# Reshaping a nanobody against acylphosphatase

The starting design is a nanobody (VHH) resting against strands and loops of acylphosphatase from a Saprospiraceae bacterium. All structures and outcomes here are computed predictions, not measurements.

Target: MKLKGCYWKIRGKVQGVWYRASAKQEADRLGLRGHVNNEPDGSVCISVYGNAEDIKKFKVWCWNGPLNAMVESIEEEELPFIVLSDFAIHK

Starting nanobody: QVQLVESGGGLVQAGGSLRLSCAASGFTSTPQLLAWYRQAPGKEREWVAAIVPSTGELKYADSVKGRFTISRDNAKNTVYLQMNSLKPEDTAVYYCYVLLRRQYWGQGTQVTVSA

Modelled complex:
């Protein structure tokens, strides 16, 4: 079991489609912690921390997203692991 | 542009104290995370303490709980790490860290705790 952190910049039709709320629901289900926010350039950014296998599952979910989302790309950067209390939506 | 400038490191005897400072500038919004990490020779960088600005929550690694205190002064845009009861195991380069849309690191400040 390996603990890690990832940062994702998600581009496409991803704002205004409940992406952040849906991402929180999925992250909570997987026991992942972190943060999700909209960016002024139309993208959604996620920082996520937890078990590497669960992060892989979450990334697969992020490619699909909620019903009305259309994900075109996900840029990824590795983050140093940290223990956080929840997965939060930031405005 | 975001800039992080650390200070306050040095050589101290076991049982002593140091206060690290990280002057932060160039932020246009509230960071997701403000933290200190450290890296000892031959080891991976590990988190030490963090502030979650949106909730005000403070988090500490188990190895430093009760000895280290993270704080911030918003008026000065400065994050502090008060390190008390220092042990030789605390010897490391300490890095200021900010997560805001992407990660930003300071250059690090050396802390050396002698027996």
């Amino acid at each position: 079991m390996k603990l890690k952190g990832c940062y994702w910049k998600i581009r496409g039709k991803v704002q205004g489609v409940w992406y952040r709320a849906s991402a929180k629901q999925e992250a909570d289900r997987l026991g992942l912690r972190g943060h999700v926010n909209n960016e002024p350039d139309g993208s959604v950014c996620i920082s996520v921390y937890g078990n590497a296998e669960d992060i892989k599952k979450f990334k697969v979910w992020c490619w699909n997203g909620p019903l009305n989302a259309m994900v075109e790309s996900i840029e990824e950067e590795e983050l140093p692991f940290i223990v956080l209390s929840d997965f939060a939506i930031h405005k | 542009q975001v800039q992080l400038v650390e200070s306050g490191g040095g050589l101290v005897q076991a049982g002593g104290s140091l206060r690290l400072s990280c002057a932060a500038s160039g932020f246009t919004s509230t960071p997701q995370l403000l933290a200190w990490y450290r890296q000892a020779p031959g080891k991976e960088r590990e988190w030490v303490a963090a502030i979650v600005p949106s909730t005000g929550e403070l988090k500490y690694a188990d190895s430093v709980k009760g000895r280290f205190t993270i704080s911030r002064d918003n008026a000065k845009n400065t994050v502090y790490l008060q390190m008390n009861s220092l042990k030789p195991e605390d010897t490391a380069v300490y890095y200021c860290y900010v997560l805001l849309r992407r990660q930003y690191w300071g250059q690090g400040t050396q802390v050396t705790v002698s027996a």

Numbering is sequential along each chain, not an antibody scheme, and residues are the binder's unless marked as the target's.

L33, Y37, W47, Y97, L99 and W105 cover a hydrophobic target stretch from L79 to V83. Around it, Q32, E57, K59, R101 and Q103 make polar contacts. Each candidate modifies the running best, initially this design.

## T30->S, E57->L

What follows from T30->S in CDR1 and E57->L in CDR2?

The candidate underperforms in silico. T30 has no lasting contact, but E57 hydrogen-bonds to target S85, which leucine's side chain cannot do. That may explain the decline.

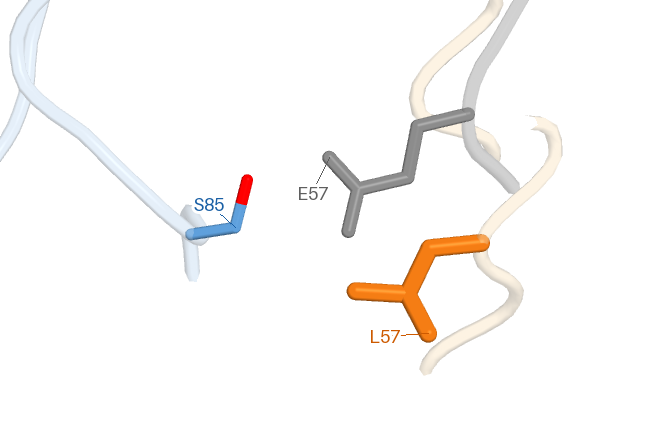
E57->L beside target S85, with the old side chain gray, the new orange and target residues blue. Throughout, dashed lines are the polar contacts of just the one model drawn; some don't hold up in repeat predictions, and the text doesn't count them.

## K59->Q, R101->S, Q103->D

How does K59->Q in CDR2 fare with R101->S and Q103->D in CDR3?

These replacements are expected to reduce affinity. Serine cannot keep R101's salt bridge to target E39, and aspartate brings negative charge where Q103 hydrogen-bonds to target E77. K59's contacts with target V83 and S85 may also suffer, though the new pose is uncertain.

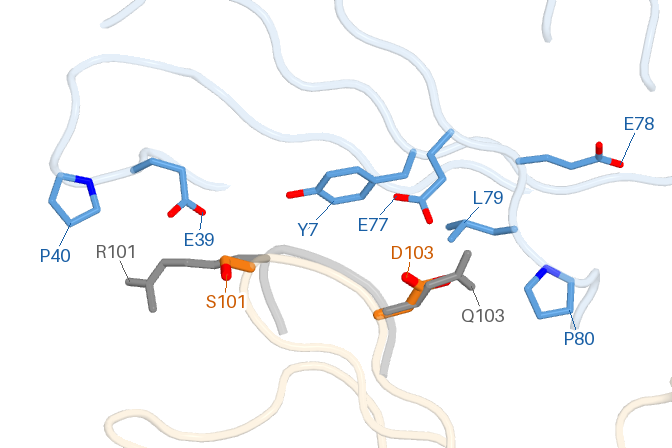
Q103->D and R101->S, overlaid on the earlier pose, near target Y7, E39 and E77.

## T30->N, V52->I, K59->Y

What about T30->N with CDR2's V52->I and K59->Y?

In silico, this underperforms. V52 only grazes target L84, whereas K59 lies against target V83 and hydrogen-bonds to S85. A rigid ring may fit poorly there, but no reliable pose shows this.

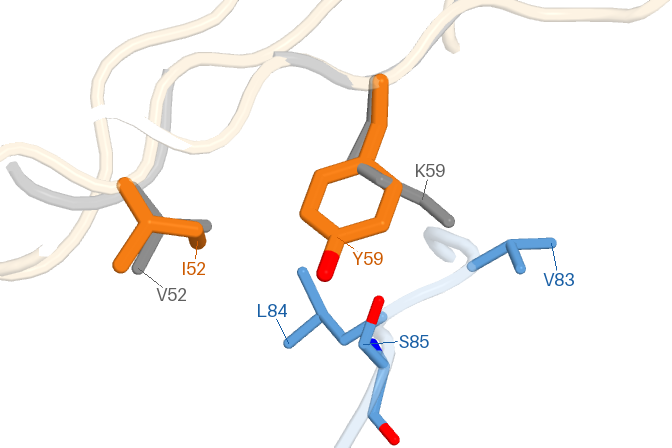
K59->Y and V52->I, overlaid on the earlier pose, near target V83, L84 and S85.

## V52->I, L100->G, Q103->E

What happens when V52->I joins CDR3's L100->G and Q103->E?

Reduced affinity is expected, and the placement is unclear. Glutamate plausibly repels target E77, which glutamine's neutral amide bonds to. L100 has no steady partner, though glycine could loosen its loop.

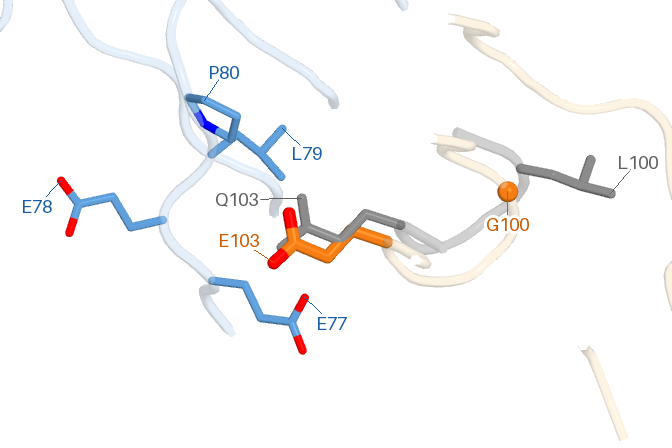
Q103->E and L100->G near target E77, E78 and L79.

## L33->K, L99->F

How do L33->K in CDR1 and L99->F in CDR3 perform?

The pair underperforms in silico, without a dependable pose. L33 and L99 rest on target I82 and L79, respectively. Lysine may bury a charge in this oily patch, and phenylalanine may crowd it.

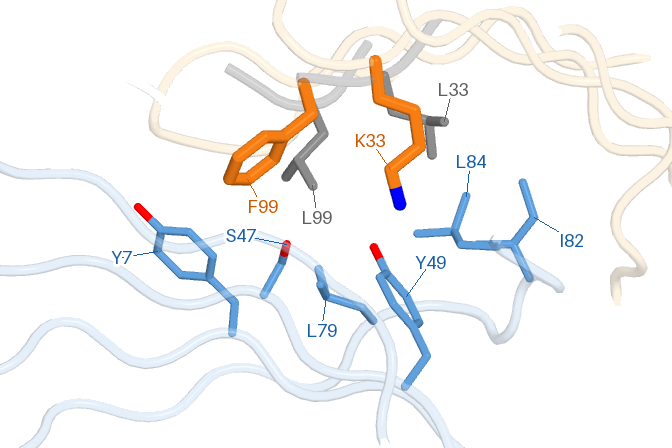
L33->K and L99->F, overlaid on the earlier pose, near target Y49, L79 and I82.

## L33->V, K59->L, Q103->H

What do L33->V, K59->L and Q103->H, one in each CDR, do together?

They are expected to reduce affinity. The geometry is unresolved, but valine may fall short of target I82, leucine cannot replace K59's hydrogen bond to target S85, and histidine may miss Q103's bonds to target E77 and the E78 backbone.

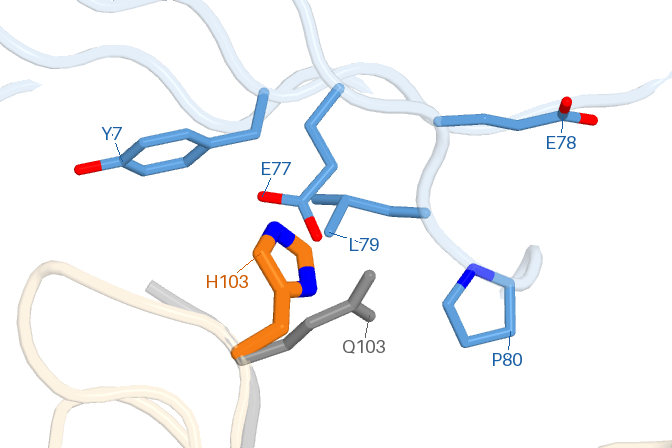
Q103->H, overlaid on the earlier pose, near target E77, E78 and L79.

## Q32->N, Y97->F, R101->G

Where does CDR1's Q32->N lead with CDR3's Y97->F and R101->G?

This candidate outperforms the start in silico and becomes the running best. Q32 hydrogen-bonds to target H35 and N37; the shorter N32 instead bonds to and lies against target H35 and H90, with the H35 bond involving backbone. G101 keeps a backbone bond to target Y7.

Meanwhile, the salt bridge to target E39 disappears, F97 leaves target P80, and Q103 stops packing against target E77. Reaching target H90 may outweigh these losses, but no replacement is isolated.

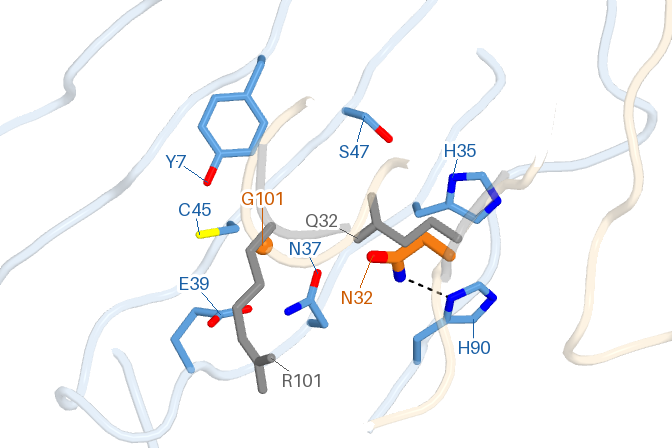
Q32->N and R101->G near target Y7, H35, N37, E39 and H90.

## L99->P, G101->E

How does CDR3 take L99->P and G101->E?

The candidate underperforms badly in silico and cannot be placed reliably. L99 now only brushes target H35, S47 and Y49, so backbone strain from proline is a plausible cause. Glutamate may disturb G101's bond to target Y7 or repel target E39.

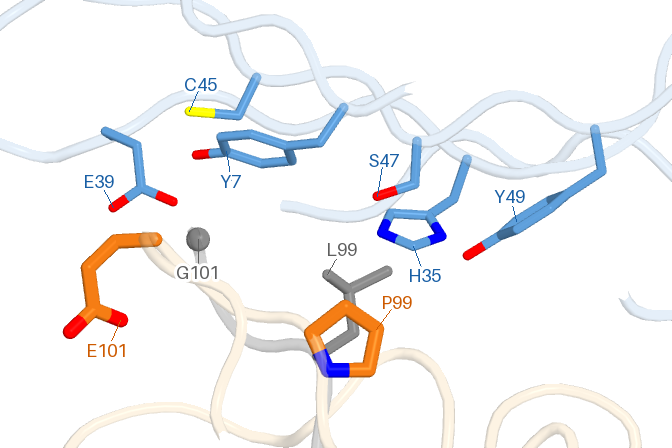
G101->E and L99->P near target Y7, E39 and Y49.

## L33->W, E57->L

What comes of pairing L33->W with E57->L?

A large reduction in affinity is expected. Tryptophan may be too bulky for L33's place against target I82, while leucine again removes the group bonding to target S85. No trustworthy pose separates these explanations.

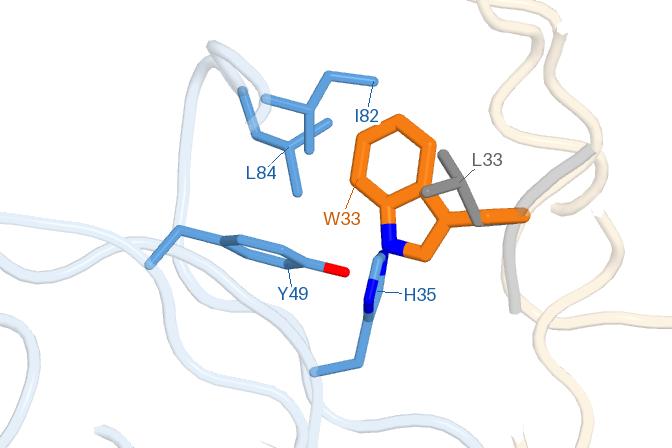
L33->W, overlaid on the earlier pose, near target Y49, I82 and L84.

## N32->T, S54->R, L99->Y

How do N32->T and L99->Y fare alongside CDR2's S54->R?

Together they underperform sharply in silico. N32 and S54 both hydrogen-bond to target H90, an arrangement that branched threonine and long arginine may disrupt. Tyrosine could crowd the target's strands, although its placement is uncertain.

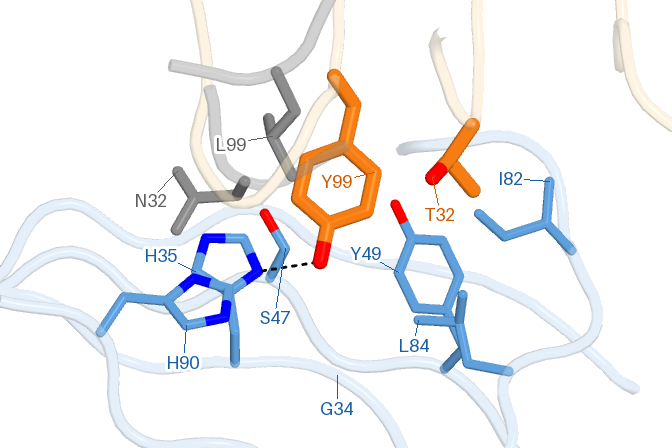
L99->Y and N32->T near target H35, Y49 and H90.

## S54->Y, F97->Y

What is the effect of S54->Y with the reversal F97->Y?

The pair is expected to enhance affinity greatly, and both enter the running best. Y54 trades serine's hydrogen bond to target H90 for packing against target H90 and K91, while N32 stops packing on that histidine. Y97 regains target P80, and L99 settles against target L79.

Aromatic rings offer broad surfaces to histidine and proline, so either tyrosine, or both, could explain the gain.

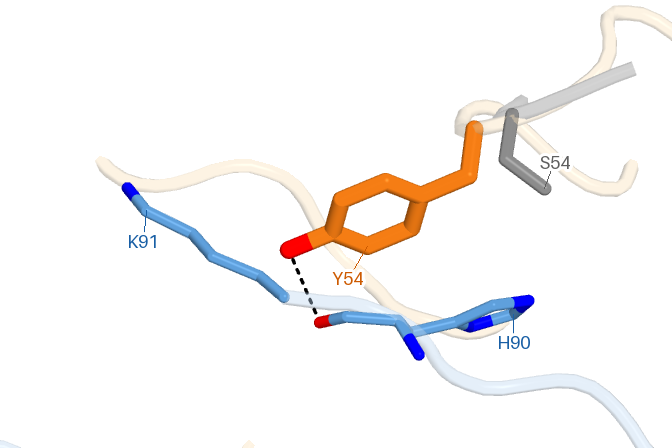
S54->Y beside target H90 and K91.

## S29->D, L99->V

What happens with S29->D in CDR1 and L99->V in CDR3?

The candidate outperforms the running best in silico and takes its place. S29 has no stable contact, whereas D29 forms a salt bridge with target K91. The smaller V99 gives up target L79 and just skims target H35 and S47.

Elsewhere, N32 gains a hydrogen bond to target H35, and Y37 one to target F81's backbone. The new pairings may offset G101's lost bond to target Y7 and E57's approach to the like-charged target D86.

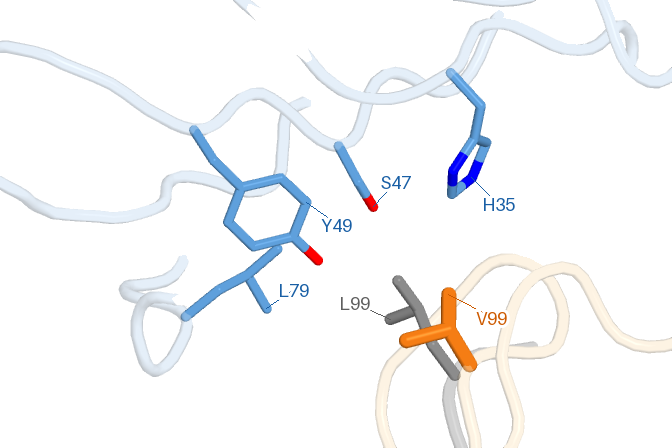
L99->V near target H35, S47, Y49 and L79.

## N32->A, Q103->R

How does the interface respond to N32->A and Q103->R?

Affinity is expected to fall steeply, and no clear pose emerges. Alanine cannot make N32's side-chain bonds to target H35 and H90. Arginine might suit target E77 in charge yet lose Q103's fit; its own effect is unknown.

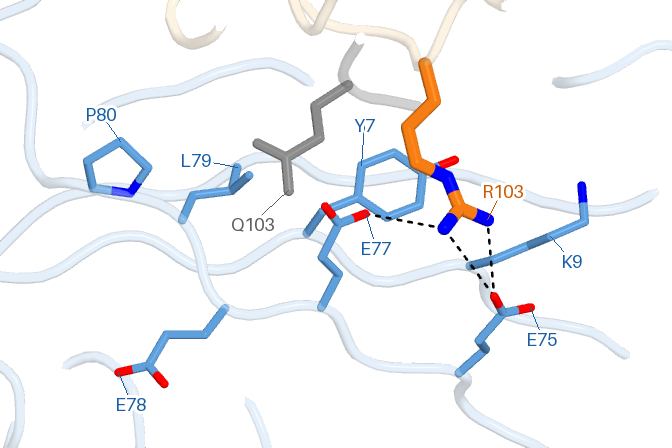
Q103->R near target E75, E77 and L79.

## Y54->L, K59->M

What do Y54->L and K59->M do within CDR2?

They underperform by a wide margin in silico. Leucine lacks the flat ring that covers target H90. Methionine could plausibly mimic K59's packing on target V83 and L84, but without a settled pose neither replacement is cleared.

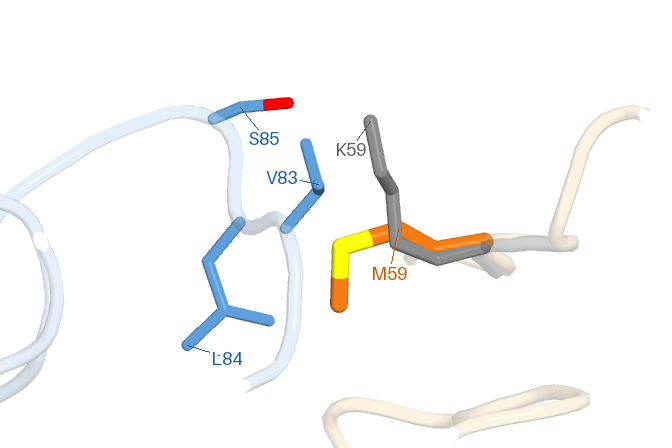
K59->M, overlaid on the earlier pose, near target V83, L84 and S85.

## N32->E, Y54->G

Where do N32->E and Y54->G lead?

Greatly reduced affinity is expected, with the pose left uncertain. Both positions engage target H90: glycine removes the ring, and the longer, charged glutamate probably mismatches asparagine's hydrogen bonds.

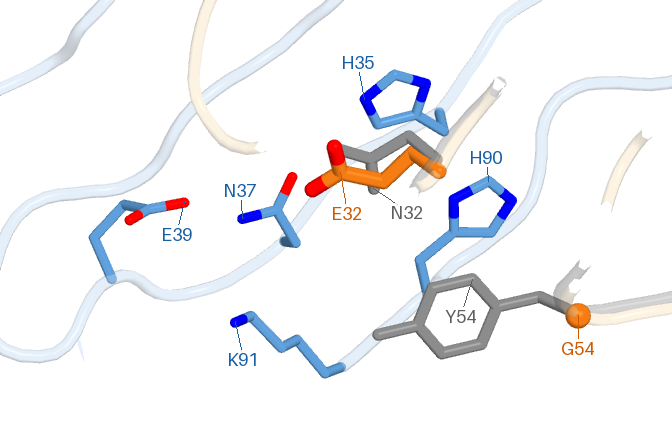
N32->E and Y54->G, overlaid on the earlier pose, near target H35, H90 and K91.

## D29->S, Y54->G, V99->L

How does Y54->G fare with the reversals D29->S and V99->L?

In silico, the candidate underperforms heavily. S29 and G54 make no lasting contacts, losing the salt bridge to target K91 and the ring against target H90. L99, like valine, touches the target's strands only lightly, and Y37 loses its bond to target F81. The drop exceeds the earlier gain from D29 and V99, suggesting that Y54 itself matters.

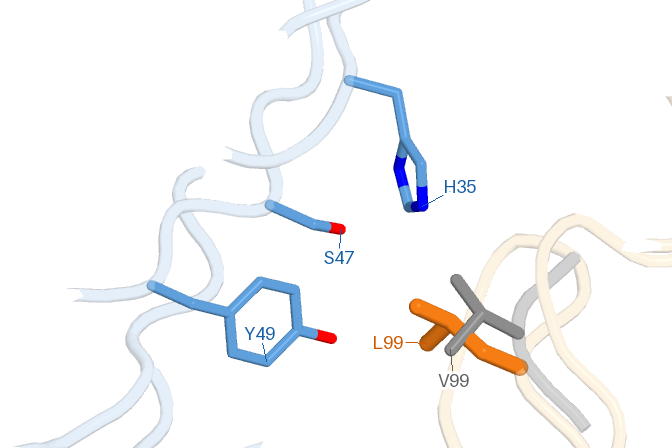
V99->L near target H35, S47 and Y49.

## N32->S, Y54->L, Q103->E

What results from N32->S, Y54->L and Q103->E?

These replacements are expected to reduce affinity severely. No convincing pose is found, but serine may not span target H35 and H90, leucine may cover target H90 poorly, and glutamate may repel target E77.

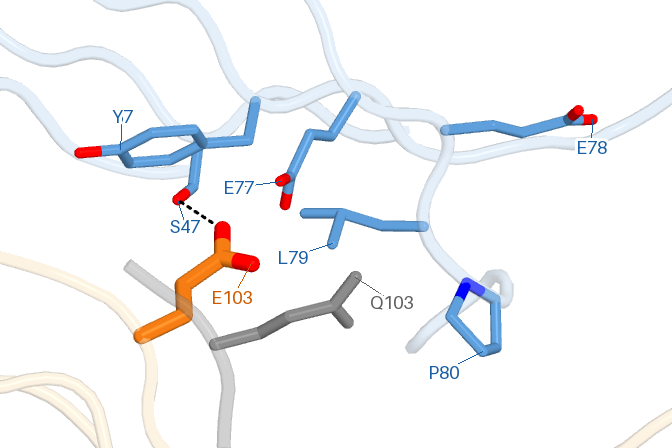
Q103->E near target E77, E78 and L79.

## What this target wants

The overall best carries S29->D, Q32->N, S54->Y, L99->V and R101->G. It far outperforms the start in silico, with a confidently predicted interface.

Its sequence: QVQLVESGGGLVQAGGSLRLSCAASGFTDTPNLLAWYRQAPGKEREWVAAIVPYTGELKYADSVKGRFTISRDNAKNTVYLQMNSLKPEDTAVYYCYVVLGRQYWGQGTQVTVSA

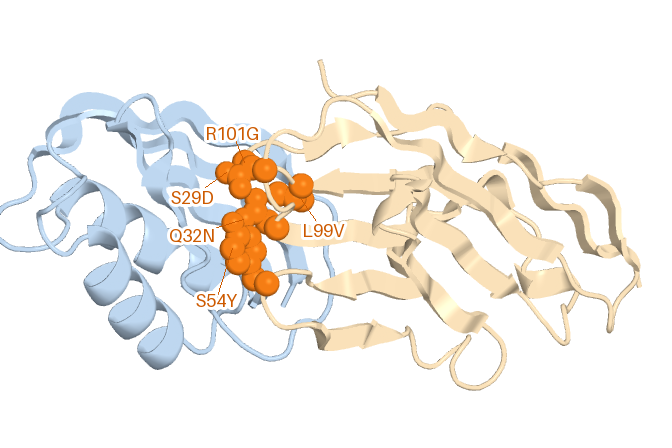
The whole complex, with the target pale blue, the binder pale orange and side chains differing from the start as orange spheres.

The predictions favor hydrophobic cover for the target's loop: aromatic Y37, Y97 and W105 on target P80, and L33, W47 and the long chain of K59 along target I82 to L84. Nearby, they favor a short amide at 32 for target H35 and H90, an aromatic ring at 54 for target H90, and an acid at 29 for target K91.

On the acidic strand, neutral Q103 bonds to target E77 and the E78 backbone, while R102 forms salt bridges with target E75 and E77. E57 bonds to target S85, and small residues suffice at 99 and 101.

The predictions disfavor acids at 103, charge or bulk at 33, aromatics or proline at 99, leucine at 57, and loss of N32, Y54 or K59. Because every candidate combines replacements, each of these preferences remains an inference.